Client: What stands out at this site?

Consultant: A tryptophan on a target helix, its broad ring ringed by binder side chains. The target is a metallo-beta-lactamase domain-containing protein from Streptosporangiaceae.

Client: Here is its sequence: METQLTGPWRIAPDVVLVPVIEPAAAGYAHVNSMVITGREPVIVDTGAAEHRERWTEDVFSVVEPRDVRWIFLSHDDPDHAGNLEVALEMCPDATLVTGSPPRPGRGFAPPPGRTRRIVDDESFDAGDRRLTAVRPPLYDAPATRGLYDDRSGVYWAADCFGAGTPVATADAGDLPLEDYLEAVRAFGAGLSPWHRWLDPRIFGRHVDRLAAMEIIAIASAHGPTATGDRVARVIGAVRGLAGRPDPG

And the starting minibinder: MSLLEEIIEEFEEEYGISFDDDDFDDDDFDEAVDYILDTLSGSKEFRRVISNAVKSKNKKKEKLGRKVYKKRWELEGEDIEEAEEYIRN

Computed backbone of the complex, before any changes:
């Protein structure tokens, strides 16, 4: 069955999604990473080790390894850090930026001389843009950081805003809206089972902070990219999970 | 039997205590929380344990799950008071 997109997908002139879309029990599952080009290029997450050959080919079709100055890691789960070691080796001038603490017993030992730890709301300058670490509203690890690119308006949300899809597409615009929003709600509930414990008013304030940013597109590690009217709609779908039982 | 229940039974056997005892105190909870987090192999199992706690009709299991969640914040170097603000029930 032919079920995958044919490589990198351009979200914005200098932002390229690197998708891996594969069949899953109820449609298609996504494991994405992203490249921000520009004066100081950034690899945003590194996918899963099982996808190493394809990931390497696709990323380095977009950017030369020696030009990469930054590797941003949203968190150290295997489907985000799976090719980190390869990326650091191939990109000798890159600094790893992450909020995740070292976990040597779990195989996460970032190189101290090449690592910058980053806290929520902290920024770094990539030459022609400011990139801000912004924790997404939902996550499975509290040290998770999303990344907001103020030049493109693209927000990398890590696991948040993910969705399984009935067809192999990187573009949420290809899906019927209500089906897409239902998939986002289902994914979010699975990502963050604690959503039922959330106080809707307090959570809503945190979501409103994200909604007030000038976001043009939300790229997720685990779903199609939301653009246009779907940005506000997908944020609203996540907001609506607080204090609610699991959908369905 | 849920994953959370399986791990609680393992904890009970290893430590020689009963989770359901009226004298299961905060120190016992802290030991159980540490045991659970040491036992879990990754994020998928963590999400399962939290889901089990969220859906439990047993208030003590729900309390345990909330403590596991908050401890995860602490272990990642995050602000425990912020975690408590998020989950106030």
């Amino acid at each position: 069955m032919e079920t995958q997109l044919t490589g990198p997908w351009r979200i914005a002139p200098d932002v390229v999604l690197v998708p891996v879309i594969e069949p899953a029990a109820a449609g298609y599952a996504h494991v994405n990473s992203m490249v921000i080009t520009g004066r100081e290029p950034v690899i945003v997450d590194t996918g899963a080790a099982e996808h190493r050959e394809r990931w390497t080919e696709d990323v380095f079709s977009v950017v030369e390894p020696r030009d990469v100055r930054w590797i941003f890691l949203s968190h150290d789960d295997p489907d985000h850090a799976g090719n980190l070691e390869v990326a650091l080796e191939m990109c000798p001038d890159a600094t790893l930026v992450t909020g995740s603490p070292p976990r040597p017993g779990r195989g996460f030992a970032p190189p101290p001389g090449r690592t910058r730890r980053i806290v929520d709301d902290e920024s770094f300058d990539a030459g022609d843009r400011r990139l801000t670490a912004v924790r997404p509203p939902l996550y499975d690890a509290p040290a998770t950081r999303g990344l907001y690119d103020d030049r493109s308006g693209v927000y990398w949300a890590a696991d948040c805003f993910g969705a399984g899809t009935p067809v192999a597409t990187a573009d949420a615009g290809d899906l019927p809206l209500e089906d897409y929003l239902e998939a986002v709600r289902a994914f979010g509930a699975g990502l963050s089972p604690w959503h039922r414990w959330l106080d809707p008013r307090i959570f809503g304030r945190h979501v409103d902070r994200l909604a007030a940013m000038e976001i043009i597109a939300i790229a997720s590690a685990h779903g199609p990219t939301a653009t246009g009217d779907r940005v506000a709609r997908v944020i609203g779908a996540v907001r609506g999970l607080a204090g609610r039982p699991d959908p369905g | 039997m849920s994953l959370l229940e399986e791990i609680i039974e393992e904890f009970e056997e290893e430590y020689g205590i009963s989770f359901d005892d009226d004298d299961f105190d905060d120190d016992d909870f802290d030991e159980a929380v540490d045991y659970i987090l040491d036992t879990l192999s990754g994020s998928k199992e963590f999400r399962r344990v939290i889901s089990n706690a969220v859906k439990s009709k047993n208030k003590k299991k729900e309390k345990l799950g909330r403590k596991v969640y908050k401890k995860r914040w602490e272990l990642e170097g995050e602000d425990i008071e912020e975690a408590e603000e998020y989950i106030r029930n």

Consultant: That tryptophan is the target's Trp197. Every structure and outcome here reflects a model's prediction of the interface, not a laboratory measurement. Swaps are made in the binder and judged against the parent, the best design so far.

Client: What about R47Q, in helix 3?

Consultant: Arg47 salt-bridges target Asp140 and lies against Leu191 and Pro193. The swap is predicted to be neutral, so the parent stays. Gln47 still touches Asp140 and hydrogen-bonds to the Leu191 backbone, perhaps offsetting the lost charge.

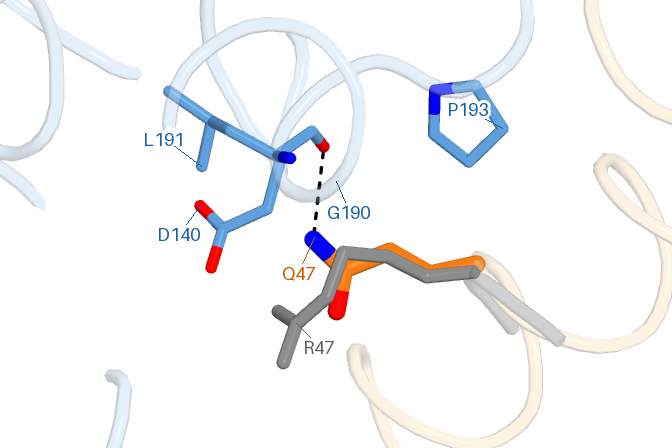
R47Q beside target Asp140, Leu191 and Pro193, with the old side chain gray, the new orange and target residues blue. In every panel, a dashed line is a polar contact in that particular model; only those that persist from model to model count as bonds in the text.

Client: And K55D, on the same helix?

Consultant: Lys55 pairs with target Asp246. Computed binding goes up, making this variant the parent. Asp55 pairs with target Arg196 instead, possibly a better anchor because it adjoins Trp197.

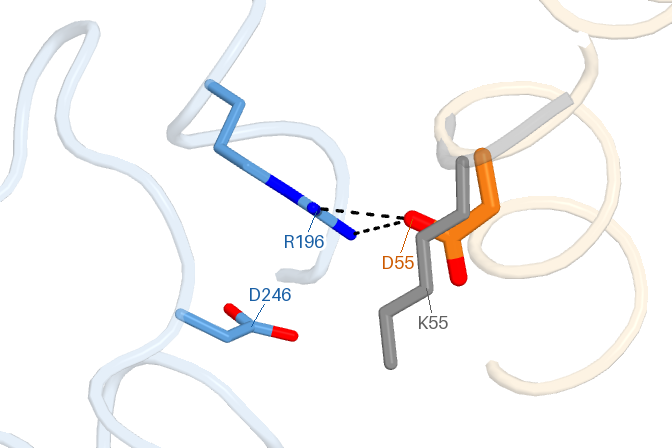
K55D with target Arg196 and Asp246.

Client: R47S together with I50F?

Consultant: Arg47 holds target Asp140, while Ile50 rests on Pro193, Trp194 and Trp197. The modelled interface deteriorates, and both swaps are dropped. Phe50 keeps those partners, but short Ser47 loses Asp140. That loss may matter, though neither swap is isolated.

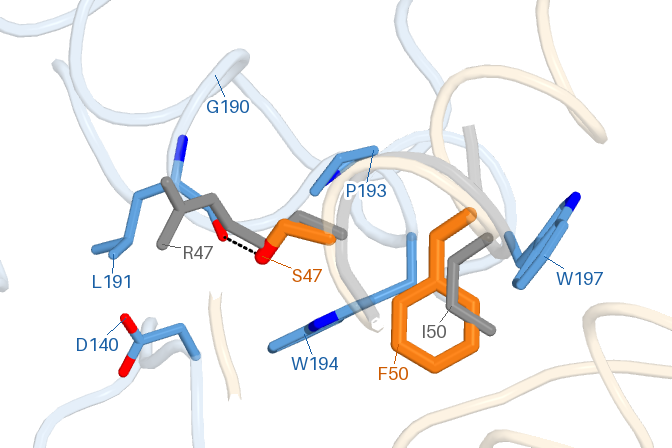
R47S and I50F with target Asp140, Pro193, Trp194 and Trp197.

Client: How about A53G with E62L?

Consultant: Ala53 grazes target Trp197, and Glu62, in helix 4, lies against it and hydrogen-bonds to it. The pair is predicted to be deleterious and is discarded. Gly53 has no lasting contact, and Leu62 touches the ring without the hydrogen bond. Either loss could be responsible, as could glycine loosening the helix.

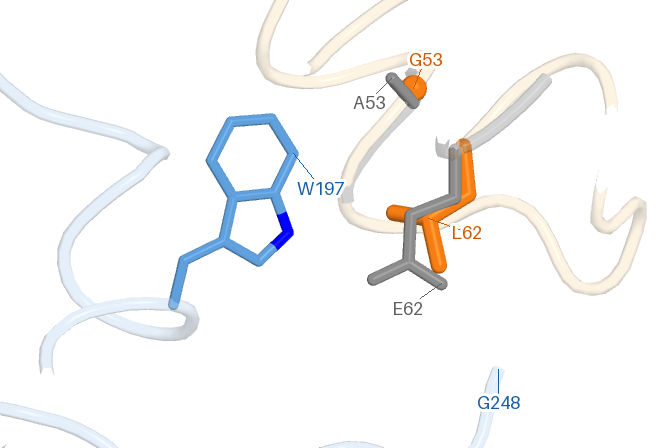
A53G and E62L near target Trp197.

Client: What does E76Y do?

Consultant: Glu76, in helix 4, salt-bridges target Arg103 and touches Pro101, Pro142 and Ala143. The modelled interface improves, giving a new parent. Tyr76 hydrogen-bonds to Arg103 and also reaches Ala141. Its ring probably covers this proline and alanine surface better while retaining a polar tip.

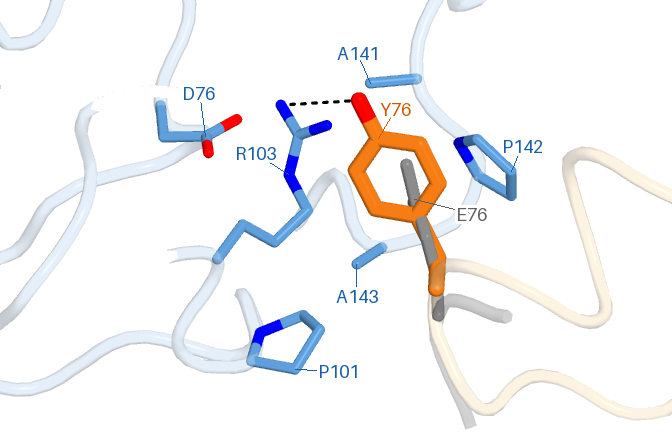
E76Y among target Pro101, Arg103, Ala141, Pro142 and Ala143.

Client: Suppose we combine R47L and I50N.

Consultant: Arg47 supplies the bridge to target Asp140, and Ile50 covers Pro193 and both tryptophans. Computed binding goes down sharply, so the parent stands. The variant has no reliable placement, leaving no contacts to interpret. A greasy residue by an aspartate and a polar one on a nonpolar patch are both plausible causes.

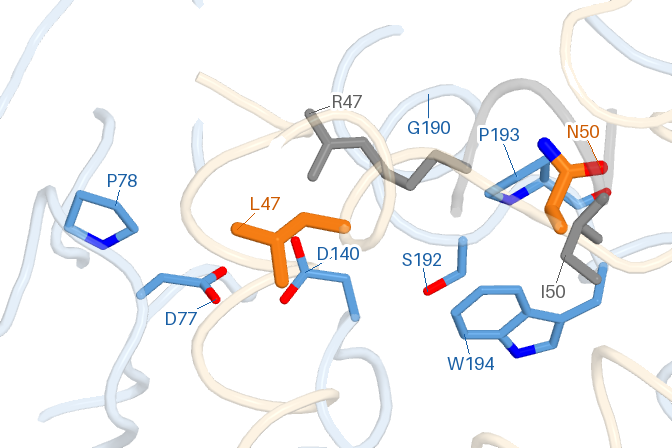
R47L and I50N laid onto the parent's pose, near target Asp140, Pro193 and Trp194.

Client: And R47M alone?

Consultant: Arg47 both pairs with target Asp140 and leans on Leu191 and Pro193. This swap is predicted to be strongly deleterious and is left behind. Met47 touches the same residues but makes no polar bond. Since glutamine is tolerated, length with a polar end seems more important than charge.

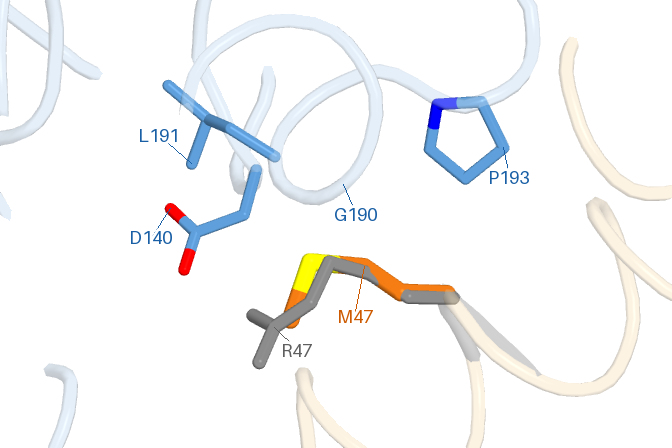
R47M beside target Asp140, Leu191 and Pro193.

Client: What about L40H, in a loop?

Consultant: Leu40 hydrogen-bonds through its backbone to target Arg106. Computed binding holds about level, and the parent is unchanged. His40 has no persistent target contact, suggesting that this bond contributes little.

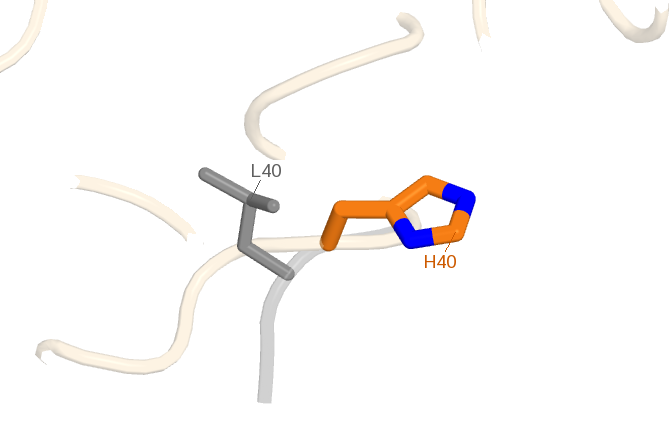
L40H, with no target residue close enough to draw.

Client: V54T plus Y76E?

Consultant: Val54, in helix 3, sits against target Arg196 and Trp197, while Tyr76 spans the loops around Arg103 and Pro142. The modelled interface deteriorates greatly, so neither is kept. Thr54 loses Arg196, and Glu76 regains the Arg103 bridge but loses Pro101 and Ala141. Undoing the tyrosine probably costs something, but threonine's share is unknown.

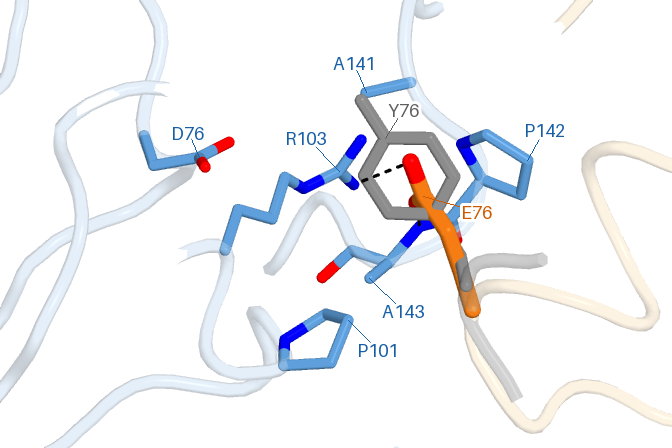
Y76E among target Pro101, Arg103, Ala141 and Pro142.

Client: What happens with V54P?

Consultant: Val54 touches target Arg196 and Trp197. Proline is predicted to be deleterious, so valine stays. Pro54 loses Trp197, and binder Asp55 loses its bridge to Arg196. Proline lacks a backbone NH and may distort the helix.

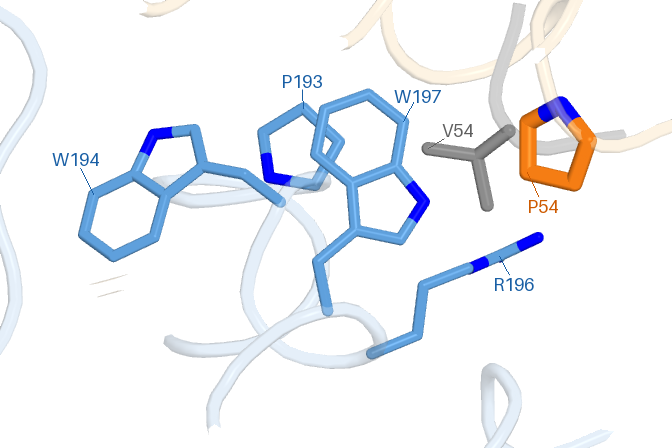
V54P near target Arg196 and Trp197.

Client: And K67Q with Y86L?

Consultant: Lys67, in helix 4, has no regular target partner. Tyr86, in helix 5, contacts target Leu198 and His206 and shares a backbone hydrogen bond with Asp199. Computed binding goes up, and the parent takes both swaps. Gln67 also stays clear of the target, while Leu86 trades His206 for Phe203. Leucine may suit that hydrophobic spot better, although the credit cannot be separated.

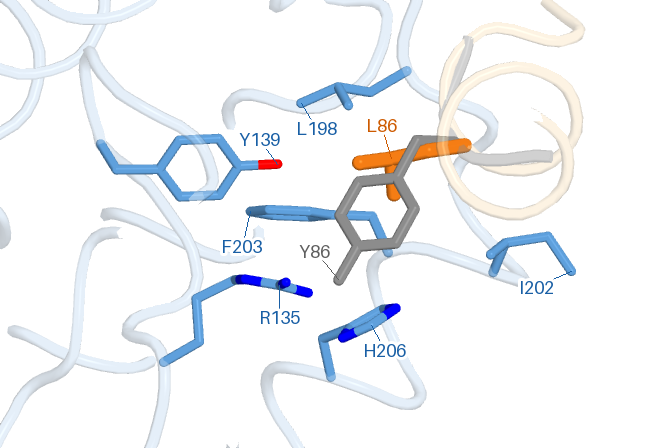
Y86L with target Leu198, Phe203 and His206.

Client: How does Y76V fare?

Consultant: Tyr76 hydrogen-bonds to target Arg103 and covers the neighbouring prolines and alanines. The modelled interface deteriorates, and tyrosine remains. Val76 keeps Pro101, Pro142 and Ala143 but misses Arg103 and Ala141, so a small hydrophobic group appears insufficient.

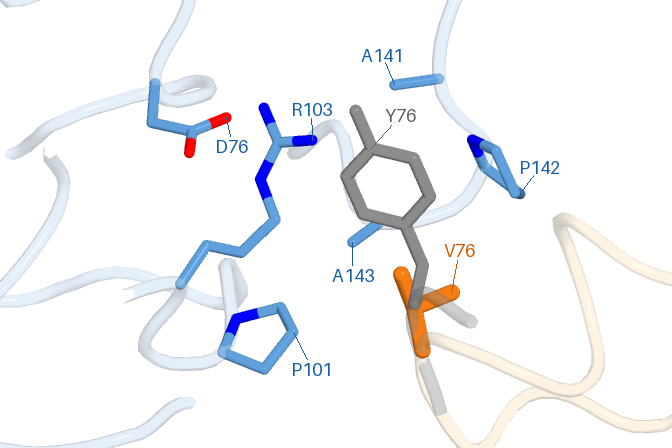
Y76V among target Pro101, Arg103, Ala141, Pro142 and Ala143.

Client: What of I50Y?

Consultant: Ile50 nestles against target Pro193, Trp194 and Trp197. The prediction is neutral, leaving the parent in place. Tyr50 loses Trp197 but keeps the others, where its larger ring may compensate.

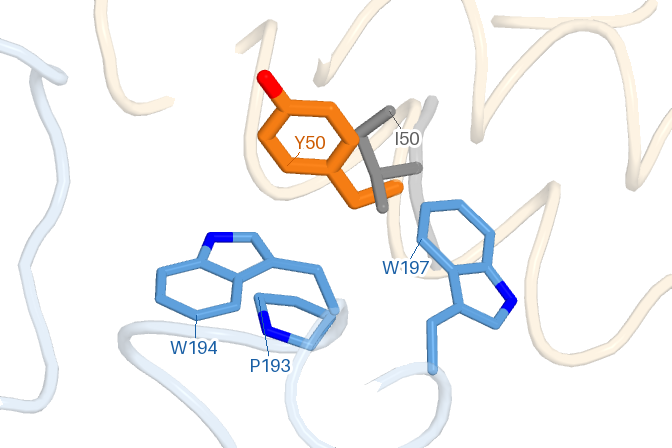
I50Y against target Pro193, Trp194 and Trp197.

Client: R66K alongside L86Y?

Consultant: Arg66, in helix 4, lies along target Trp197, and Leu86 meets Leu198 and Phe203. Computed binding goes down, and the pair is set aside. Lys66 still touches Trp197, while Tyr86 keeps leucine's partners and adds His206, so their contacts offer no explanation. The result fits a preference for leucine, but lysine could be responsible.

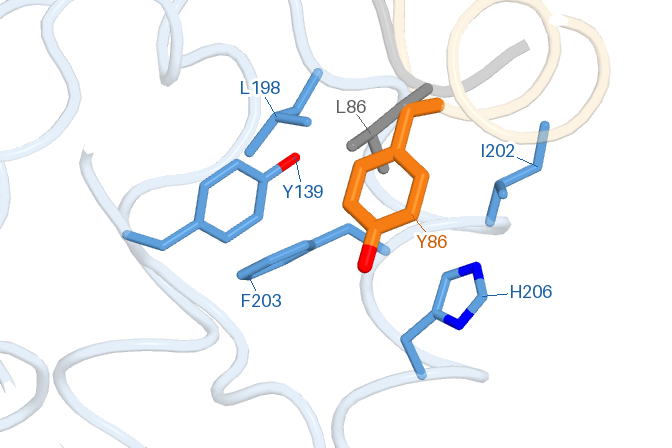
L86Y with target Leu198, Phe203 and His206.

Client: And V54I?

Consultant: Val54 fits against target Arg196 and Trp197. The modelled interface deteriorates markedly, so the swap is not adopted. Ile54 also reaches Pro193, but the binder shifts, losing backbone bonds to target Arg106 and the contact from its own Ala53 to Trp197. The added bulk probably crowds a snug spot.

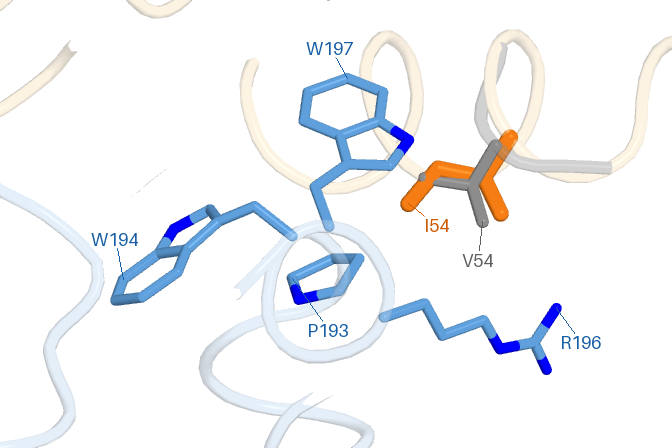
V54I near target Pro193, Arg196 and Trp197.

Client: Which design comes out best?

Consultant: The one carrying K55D, K67Q, E76Y and Y86L. Its interface is confidently modelled and predicted to be far better than the starting one.

Its sequence is: MSLLEEIIEEFEEEYGISFDDDDFDDDDFDEAVDYILDTLSGSKEFRRVISNAVDSKNKKKEKLGRQVYKKRWELYGEDIEEAEELIRN

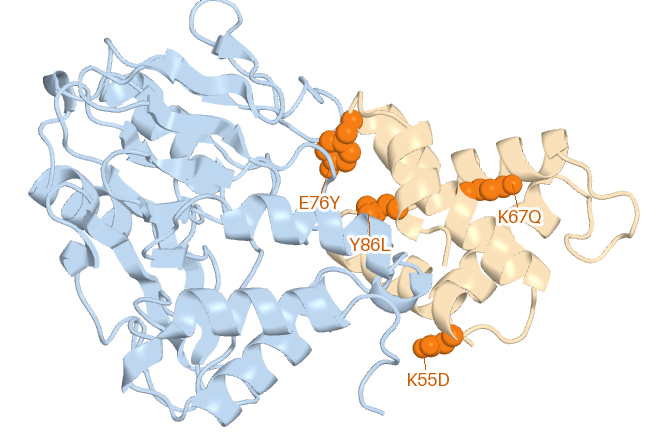
The final complex, with the target pale blue, the binder pale orange and side chains that differ from the start as orange spheres.

Client: So what does this target want?

Consultant: The predictions favor nonpolar cover for target Pro193, Trp194 and Trp197, using isoleucine or tyrosine at binder position 50 and valine at 54. Binder Ala53, Glu62 and Arg66 also surround Trp197, though their individual worth is unresolved.

Around that patch, they favor a long, polar-ended residue at 47 facing target Asp140, aspartate at 55 for Arg196, and tyrosine at 76 spanning Arg103 and the Pro142 loop. More tentatively, leucine at 86 suits target Leu198 and Phe203. They argue against a purely nonpolar side chain at 47, proline or extra bulk at 54, and shrinking the ring at 76 to valine.